# Side-chain replacements in a nanobody against a BlaI/MecI/CopY family regulator

The target is a BlaI/MecI/CopY family transcriptional regulator from an Oscillospiraceae bacterium.

Target sequence: MEDTMIKLPASELEIMQAIWTLDEEGEKFISASLVMKRFPALNRLKLTTVLTLITRLQTKGFIRTDKLGRSNCYTPLISSAEYRKFAYGDFVEKVYRNDRLDLFSALVNDEALTKEDLEEIKAMIEKTENER

Starting nanobody, numbered sequentially along the chain: QVQLQESGGGLVQAGGSLRLSCTYSGQISGIILFGWFRQAPGKERETVATIAPRYSYRQYADAVKGRFTISRDNAKDTVYLEMNSLKPEDTAVYYCASEEGTNTGGEWDNWGQGTQVTVSS

Here is the predicted structure of the unmutated complex.
């Protein structure tokens, strides 16, 4: 059994993000029609295309499918937080060659950050140091 | 083709502990969930616990929360059910099952033969 996280293509990730959003909001019955209703940007796709992407997510083990009446109901098998941790590590490895300080430098030198943002980052660093 | 084999059942006194094992083999790369189920005499089979082998997802029936723990050891190709604080109502045949990612109906694709757990008062 392979334990390695699968990186999702952009189209599959878009669908998976919609499912995570609904799940985190407490929605108990996530269907393809609900996904398309709640995320209007997805209406550029036909329902059959969305169902194909969902099938790929299911095959990759990101979701489980159950029947509720005549509709399929989807349950995430991985949290968005769990995937984000993988995605961060993958990005650091493949784009920054595991140079986390180089990545951090790029983040703190982002001209979109306000002085208030920088003060909050400083506080996060101090908290992390005290917990080590 | 996936084969599942349960072991570890037996007779135990109330309040005791037991660990069930489910060894799996075959074409296992398509499996997205393993589960433990149980069926007591005269009752319908019910879900006890489920585990996603690739991810952190775990789910437990309300009746066993806090007492049972499902886990997996990838090196041994085995899923475990650790049962603590056992009660007579836990008496049942326990089944291991697996679900393939290609399944669209919510049914479980592969089943073991079952192992008897008997909890005496």
């Amino acid at each position: 059994m392979e334990d390695t996280m699968i990186k999702l293509p952009a189209s599959e990730l878009e669908i998976m993000q919609a499912i995570w959003t609904l799940d985190e909001e407490g929605e108990k019955f996530i269907s393809a029609s609900l996904v398309m209703k709640r995320f209007p940007a997805l209406n550029r796709l036909k329902l059959t295309t969305v169902l194909t992407l969902i099938t790929r997510l299911q095959t990759k083990g990101f979701i489980r499918t159950d029947k509720l009446g005549r509709s399929n109901c989807y349950t995430p098998l991985i949290s968005s937080a769990e995937y984000r941790k993988f995605a961060y590590g993958d990005f650091v490895e493949k784009v920054y060659r595991n140079d986390r300080l180089d990545l951090f430098s790029a983040l703190v030198n982002d001209e979109a950050l306000t002085k208030e943002d920088l003060e909050e980052i400083k506080a996060m660093i101090e908290k992390t140091e005290n917990e080590r | 083709q996936v084969q599942l084999q349960e072991s570890g059942g037996g007779l135990v006194q109330a309040g005791g502990s037991l660990r069930l094992s489910c060894t799996y083999s075959g074409q296992i790369s398509g499996i997205i969930l393993f589960g433990w189920f149980r069926q007591a005499p005269g009752k319908e089979r019910e879900t006890v616990a489920t585990i996603a082998p690739r991810y952190s997802y775990r789910q437990y029936a309300d009746a066993v929360k806090g007492r049972f723990t499902i886990s997996r050891d990838n090196a041994k190709d085995t899923v475990y059910l650790e049962m603590n604080s056992l009660k007579p109502e836990d008496t049942a045949v326990y089944y291991c099952a697996s679900e393939e990612g290609t399944n669209t109906g919510g049914e479980w694709d592969n089943w073991g033969q079952g192992t008897q757990v008997t909890v005496s008062s």

All structures and binding outcomes described here come from computation, not from experiment.

## L33Y

The first design replaces Leu33, in the nanobody's CDR1, with tyrosine. The leucine packs against Arg64 and Leu77 of the target.

The sequence containing L33Y is predicted to bind more loosely than the starting nanobody, which remains the working design. The variant has no reliable bound pose, so its contacts cannot be assigned. A plausible explanation is that the long, rigid aromatic side chain does not fit a space that suits leucine.

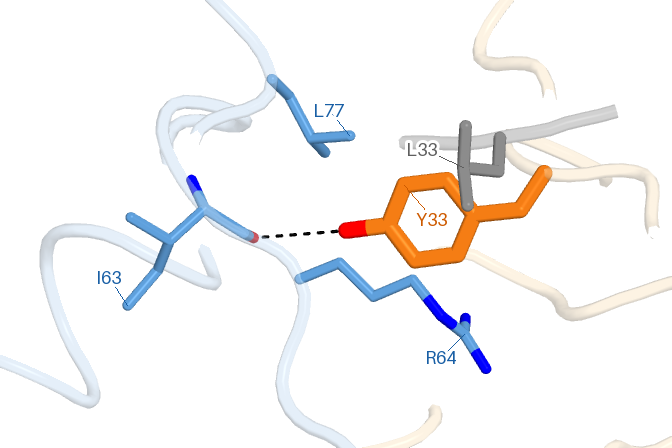
L33Y near target Ile63, Arg64 and Leu77, with the old side chain in gray, the new one in orange and target residues in blue. The close-ups each come from a single predicted structure, whose polar contacts are dashed; the text goes by what most predictions agree on, which may be fewer bonds.

## G105S

Gly105, in CDR3, lies just within reach of target Thr65 and Lys67. Serine adds a small polar side chain.

Per the model, G105S probably does not alter affinity for the target, and the working design keeps glycine. Ser105 only grazes Lys67. The position seems to have room for the extra atoms but no close partner for the hydroxyl.

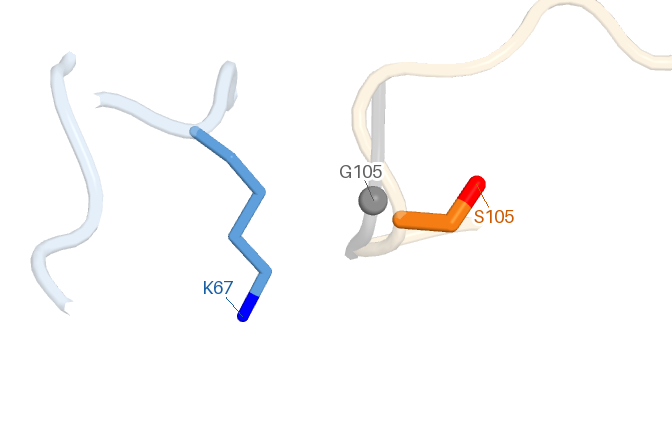
G105S beside target Lys67.

## Y55S

Tyr55, in CDR2, packs against target Met5, Gly61, Leu77 and Ile78 and forms a hydrogen bond to the backbone of Lys60. Serine retains a hydroxyl but removes the ring.

Against the working design, the Y55S variant wins on predicted affinity by a large margin and takes its place. Ser55 hydrogen-bonds to the backbone of target Leu77 and still packs against Ile78, while the nanobody's Tyr24 gains contact with target Met1. The small side chain may let CDR2 settle closer to the target loop that carries Leu77 and Ile78. A residue that touches many neighbors is not necessarily the one that fits best.

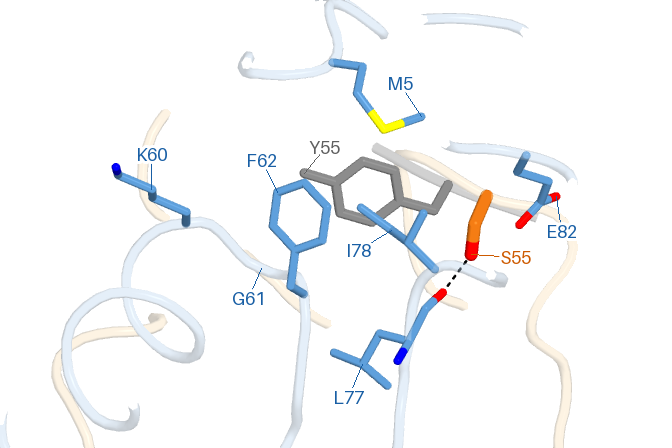
Y55S among target Met5, Lys60, Gly61, Leu77, Ile78 and Glu82.

## G101S

Gly101, in CDR3, uses its backbone to hydrogen-bond with Gln58, on a target helix. This design puts serine there.

For the G101S variant, computed affinity falls relative to the working design, so glycine stays. Ser101 keeps the bond to Gln58 and adds packing against target Thr59, so the contacts do not explain the loss. One possibility is that the loop needs a backbone conformation that glycine adopts more easily.

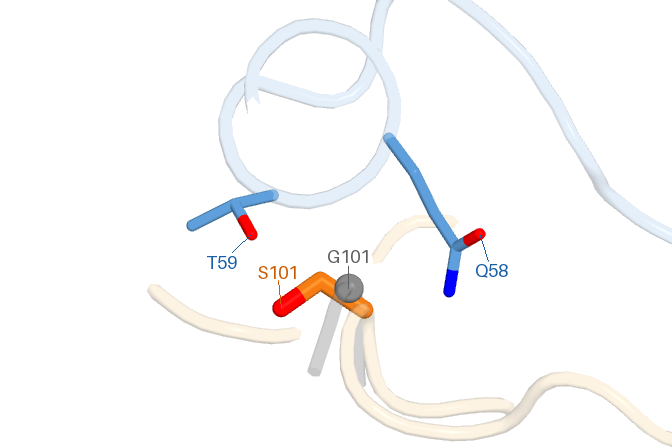
G101S next to target Gln58 and Thr59.

## R54L

In the working design, Arg54 of CDR2 makes only glancing contact with target Glu2, Thr4, Met5, Lys60 and Gly61. Leucine is shorter and uncharged.

The calculations indicate that R54L favors complex formation, and it joins Y55S in the working design. Leu54 packs against target Asp3, Thr4 and Ile78, although the nanobody's Tyr24 and Ile28 lose their packing with Met1. The gain probably comes from exchanging a flexible, loosely engaged side chain for a compact one that covers nonpolar surface on Ile78. The contacts with Met1 appear dispensable.

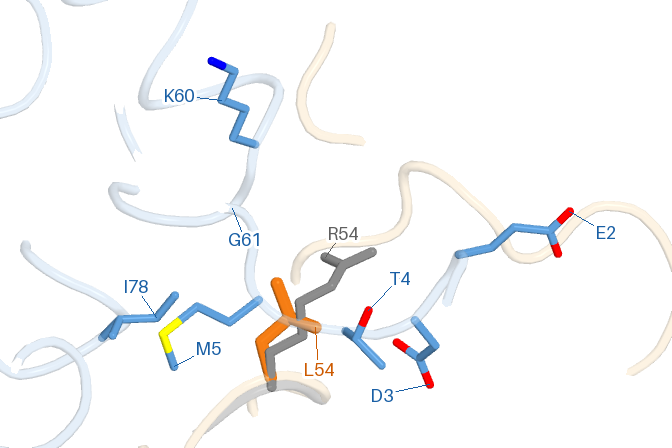
R54L with target Glu2 through Met5, Lys60, Gly61 and Ile78.

## S55P+Y57L

This design makes two replacements in CDR2. Ser55, which bonds to the backbone of target Leu77 and packs against Ile78, becomes proline. Tyr57, which packs against Leu77, becomes leucine.

The sequence containing S55P+Y57L is predicted to bind far more loosely, and neither replacement is kept. The model cannot place this variant on the target with confidence. Proline removes a hydroxyl and constrains the backbone, while leucine removes an aromatic face. Either could disturb CDR2, and this design alone cannot divide the loss between them.

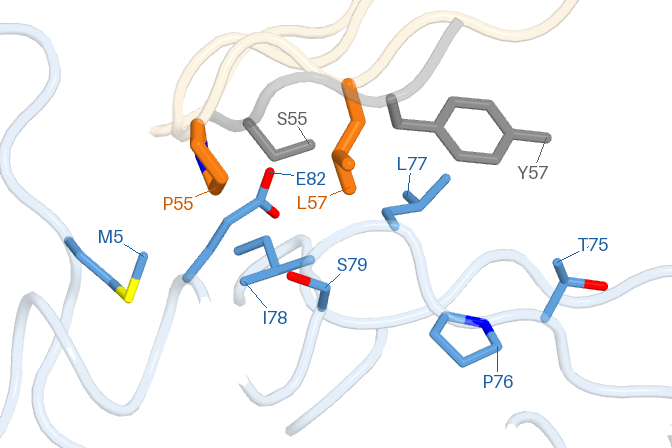
S55P+Y57L near target Met5, Thr75 through Ser79, and Glu82.

## N103T

Asn103, in CDR3, hydrogen-bonds to target Gln58 through its backbone. Threonine changes the side chain's shape while keeping it polar.

According to the model, N103T probably leaves affinity about where it is, and the working design retains asparagine. Thr103 makes the same bond, and the nanobody's Ile28 regains contact with target Met1 to no evident benefit. A main-chain hydrogen bond can survive a replacement as long as the loop holds its shape, which likely accounts for this tolerance.

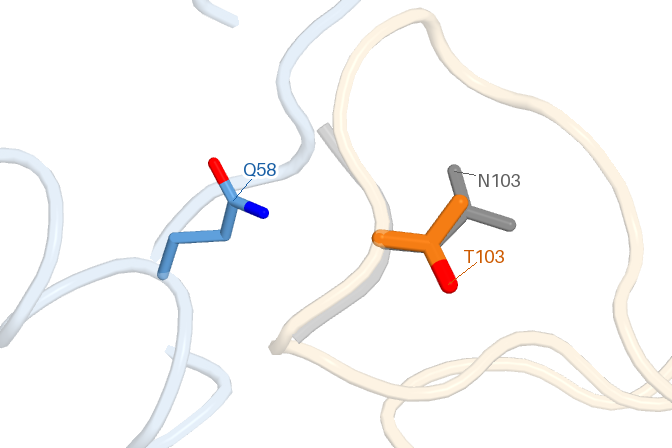
N103T beside target Gln58.

## Y57I

Here Tyr57, the CDR2 residue lying against target Leu77, is replaced by isoleucine.

Compared with the working design, the Y57I variant loses heavily on predicted affinity and is set aside. No dependable pose emerges. Isoleucine is hydrophobic, but it branches close to the backbone and lacks the broad face of a ring. The result suggests that this position needs a particular shape as well as nonpolar character.

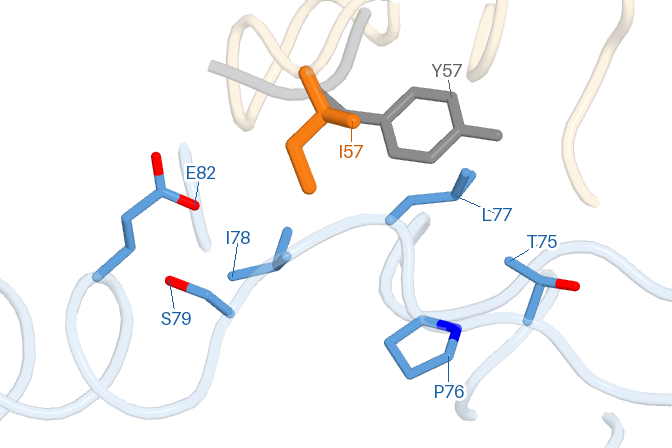
Y57I, laid onto the earlier design's pose, with target Thr75 through Ser79 and Glu82.

## L33I+G101D

Leu33 of CDR1, which packs against target Arg64 and Leu77, becomes isoleucine. At the same time Gly101 of CDR3, whose backbone bonds to target Gln58, becomes aspartate.

For the L33I+G101D variant, predicted affinity drops sharply, and the working design is unchanged. Its placement on the target is too uncertain to give contacts. Isoleucine moves the branch point of a packed side chain, and aspartate introduces bulk and charge where even serine is disfavored. Both may contribute, but their effects cannot be separated.

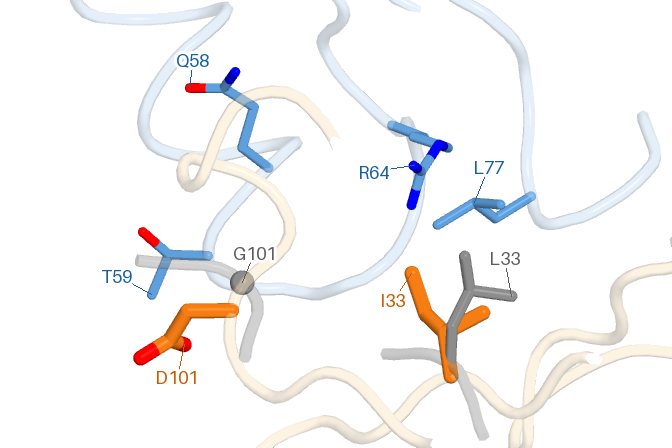
L33I+G101D with target Gln58, Thr59, Arg64 and Leu77.

## Y57L

This design replaces the nanobody's Tyr57, which packs against target Leu77, with leucine, this time leaving Ser55 in place.

The calculations indicate that Y57L disfavors complex formation, so tyrosine stays. Leu57 still packs against Leu77, but the nanobody's Leu33 no longer does, and its Gly106 loses a backbone-to-backbone hydrogen bond with target Thr65. Since both leucine and isoleucine fare worse, the ring may help set the angle at which the whole nanobody sits. The loss is smaller than with S55P+Y57L, which suggests that proline adds a penalty of its own in that design.

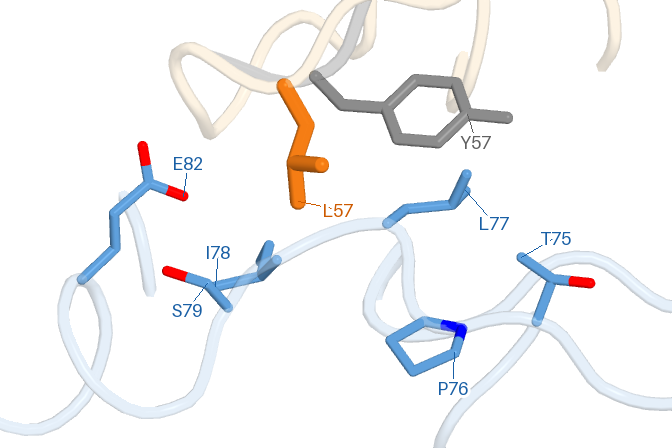
Y57L alongside target Thr75 through Ser79 and Glu82.

## I32T

Ile32, in CDR1, packs against target Gly61 and Leu77. Threonine is similarly branched, but smaller and more polar.

The sequence containing I32T is expected to bind more loosely than the working design and is not carried forward. Thr32 reaches Gly61 but not Leu77. The nanobody's Leu33 also loses Leu77, and its Gly106 loses backbone hydrogen bonds to target Arg64 and Thr65. As with Y57L, altering the nonpolar cluster around Leu77 appears to loosen CDR3 from the target strand as well.

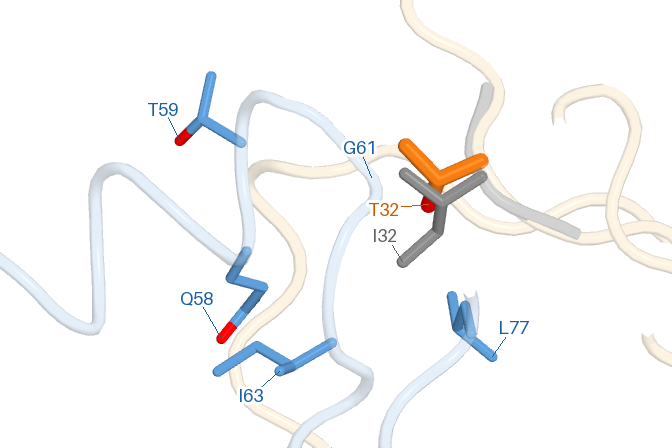
I32T among target Gln58, Thr59, Gly61, Ile63 and Leu77.

## P53R+W108F

Pro53, in CDR2, lightly touches target Asp3 and becomes arginine. Trp108, in CDR3, lightly touches target Arg64 and becomes phenylalanine.

Per the model, P53R+W108F probably boosts affinity, and both replacements enter the working design. Arg53 forms a salt bridge with Asp3, Phe108 remains at the fringe of Arg64, and the nanobody's Leu54 loses its packing against target Thr4. The new charge pair is an attractive explanation, but neither replacement is tested alone, so the gain belongs to the two together.

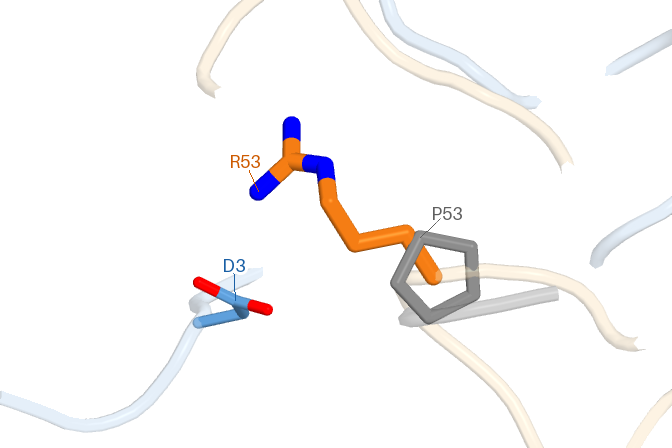
P53R beside target Asp3.

## I31V

Ile31, in CDR1, packs against target Met1 in the starting nanobody but has no lasting target contact in the working design. Valine shortens it by one carbon.

Set against the working design, the I31V variant ties on computed affinity, and isoleucine is retained. Val31 likewise makes no persistent contact. A conservative replacement outside the interface probably has little to gain or lose.

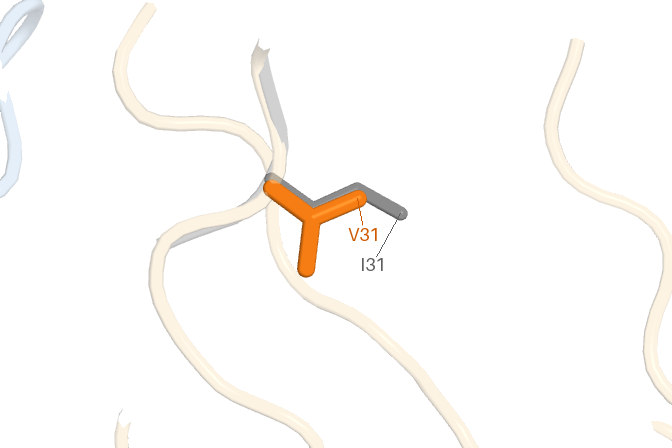
I31V, with no target residue close enough to be drawn.

## A52V

Ala52, in CDR2, just brushes target Leu77. Valine adds two methyl groups at this spot.

For the A52V variant, modelled affinity falls steeply, so the working design keeps alanine. The prediction yields no convincing bound arrangement. The branched side chain may crowd Leu77 or distort the neighboring CDR2 residues. A light contact does not always mean that there is space to fill.

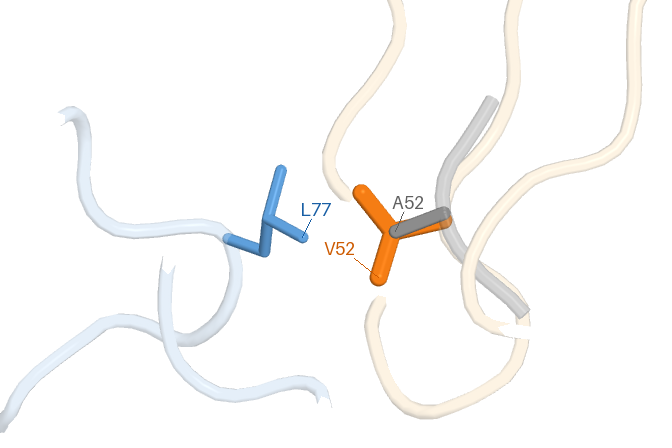
A52V next to target Leu77.

## L33F+E99D

Leu33 of CDR1, lying against target Arg64 and Leu77, becomes phenylalanine. Glu99 of CDR3, which packs against Arg64 and forms a salt bridge with it, becomes aspartate.

The calculations indicate that L33F+E99D strongly disfavors complex formation, and both replacements are dropped. No trustworthy pose is available to inspect. Phenylalanine may be too bulky, as suggested for tyrosine at this position, and aspartate may be too short to reach Arg64. The design does not distinguish these possibilities.

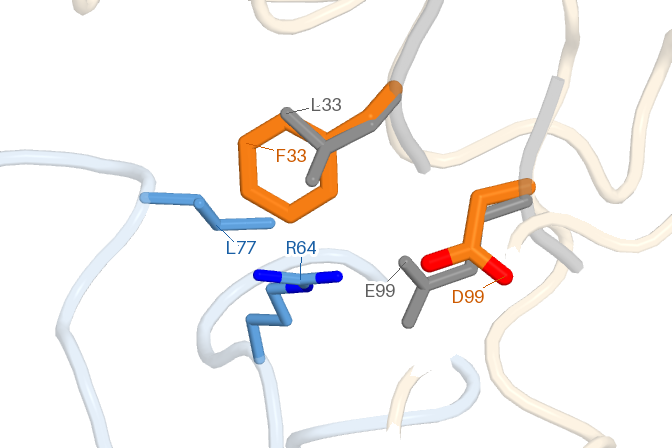
L33F+E99D, laid onto the earlier design's pose, with target Arg64 and Leu77.

## T104P

Thr104, in CDR3, makes only marginal contact with target Gln58 and Thr65. Proline restricts the backbone at this point.

The sequence containing T104P is predicted to bind about as tightly as the working design, which keeps threonine. Pro104 makes the same faint contacts. The loop apparently accommodates the ring without gaining from it.

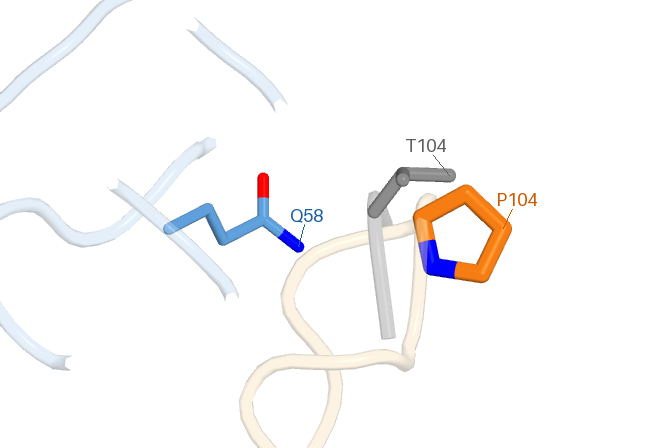
T104P near target Gln58.

## The resulting nanobody

The best design overall carries P53R+R54L+Y55S+W108F. It is predicted to bind far better than the starting nanobody, although its modelled interface is only moderately certain.

Final sequence: QVQLQESGGGLVQAGGSLRLSCTYSGQISGIILFGWFRQAPGKERETVATIARLSSYRQYADAVKGRFTISRDNAKDTVYLEMNSLKPEDTAVYYCASEEGTNTGGEFDNWGQGTQVTVSS

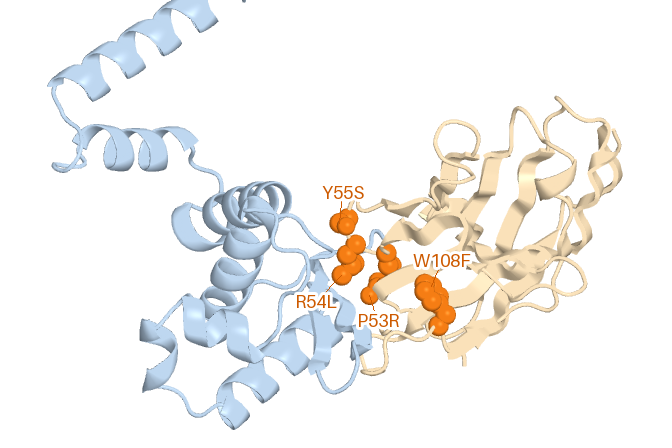
The final complex, with the target in pale blue, the nanobody in pale orange and the side chains that differ from the start as orange spheres.

## What the predictions favor for this target

The predictions favor a close nonpolar fit around target Leu77, supplied by the nanobody's Ile32, Leu33 and aromatic Tyr57, with a small alanine at position 52. They disfavor a smaller, polar residue at 32, aliphatic side chains at 57 and valine at 52. Every design that changes Leu33 fares worse, though only tyrosine is tested alone.

In CDR2, the model prefers a small hydrogen-bonding serine at 55, facing the backbone of target Leu77, and a hydrophobic leucine at 54, against Ile78. Tyrosine at 55 is best avoided, and probably proline too. Ser56 hydrogen-bonds to target Glu82 but is never varied. Arg53 complements target Asp3, with a predicted benefit seen only alongside Phe108.

In CDR3, the favored arrangement pairs Glu99 with target Arg64 and relies on backbone hydrogen bonds, from Gly101 and Asn103 to target Gln58 and from Gly106 to target Arg64 and Thr65. Position 101 is best left as glycine. The replacements tried at nanobody positions 31, 103, 104 and 105 make little predicted difference, and contact with target Met1 does not appear worth pursuing.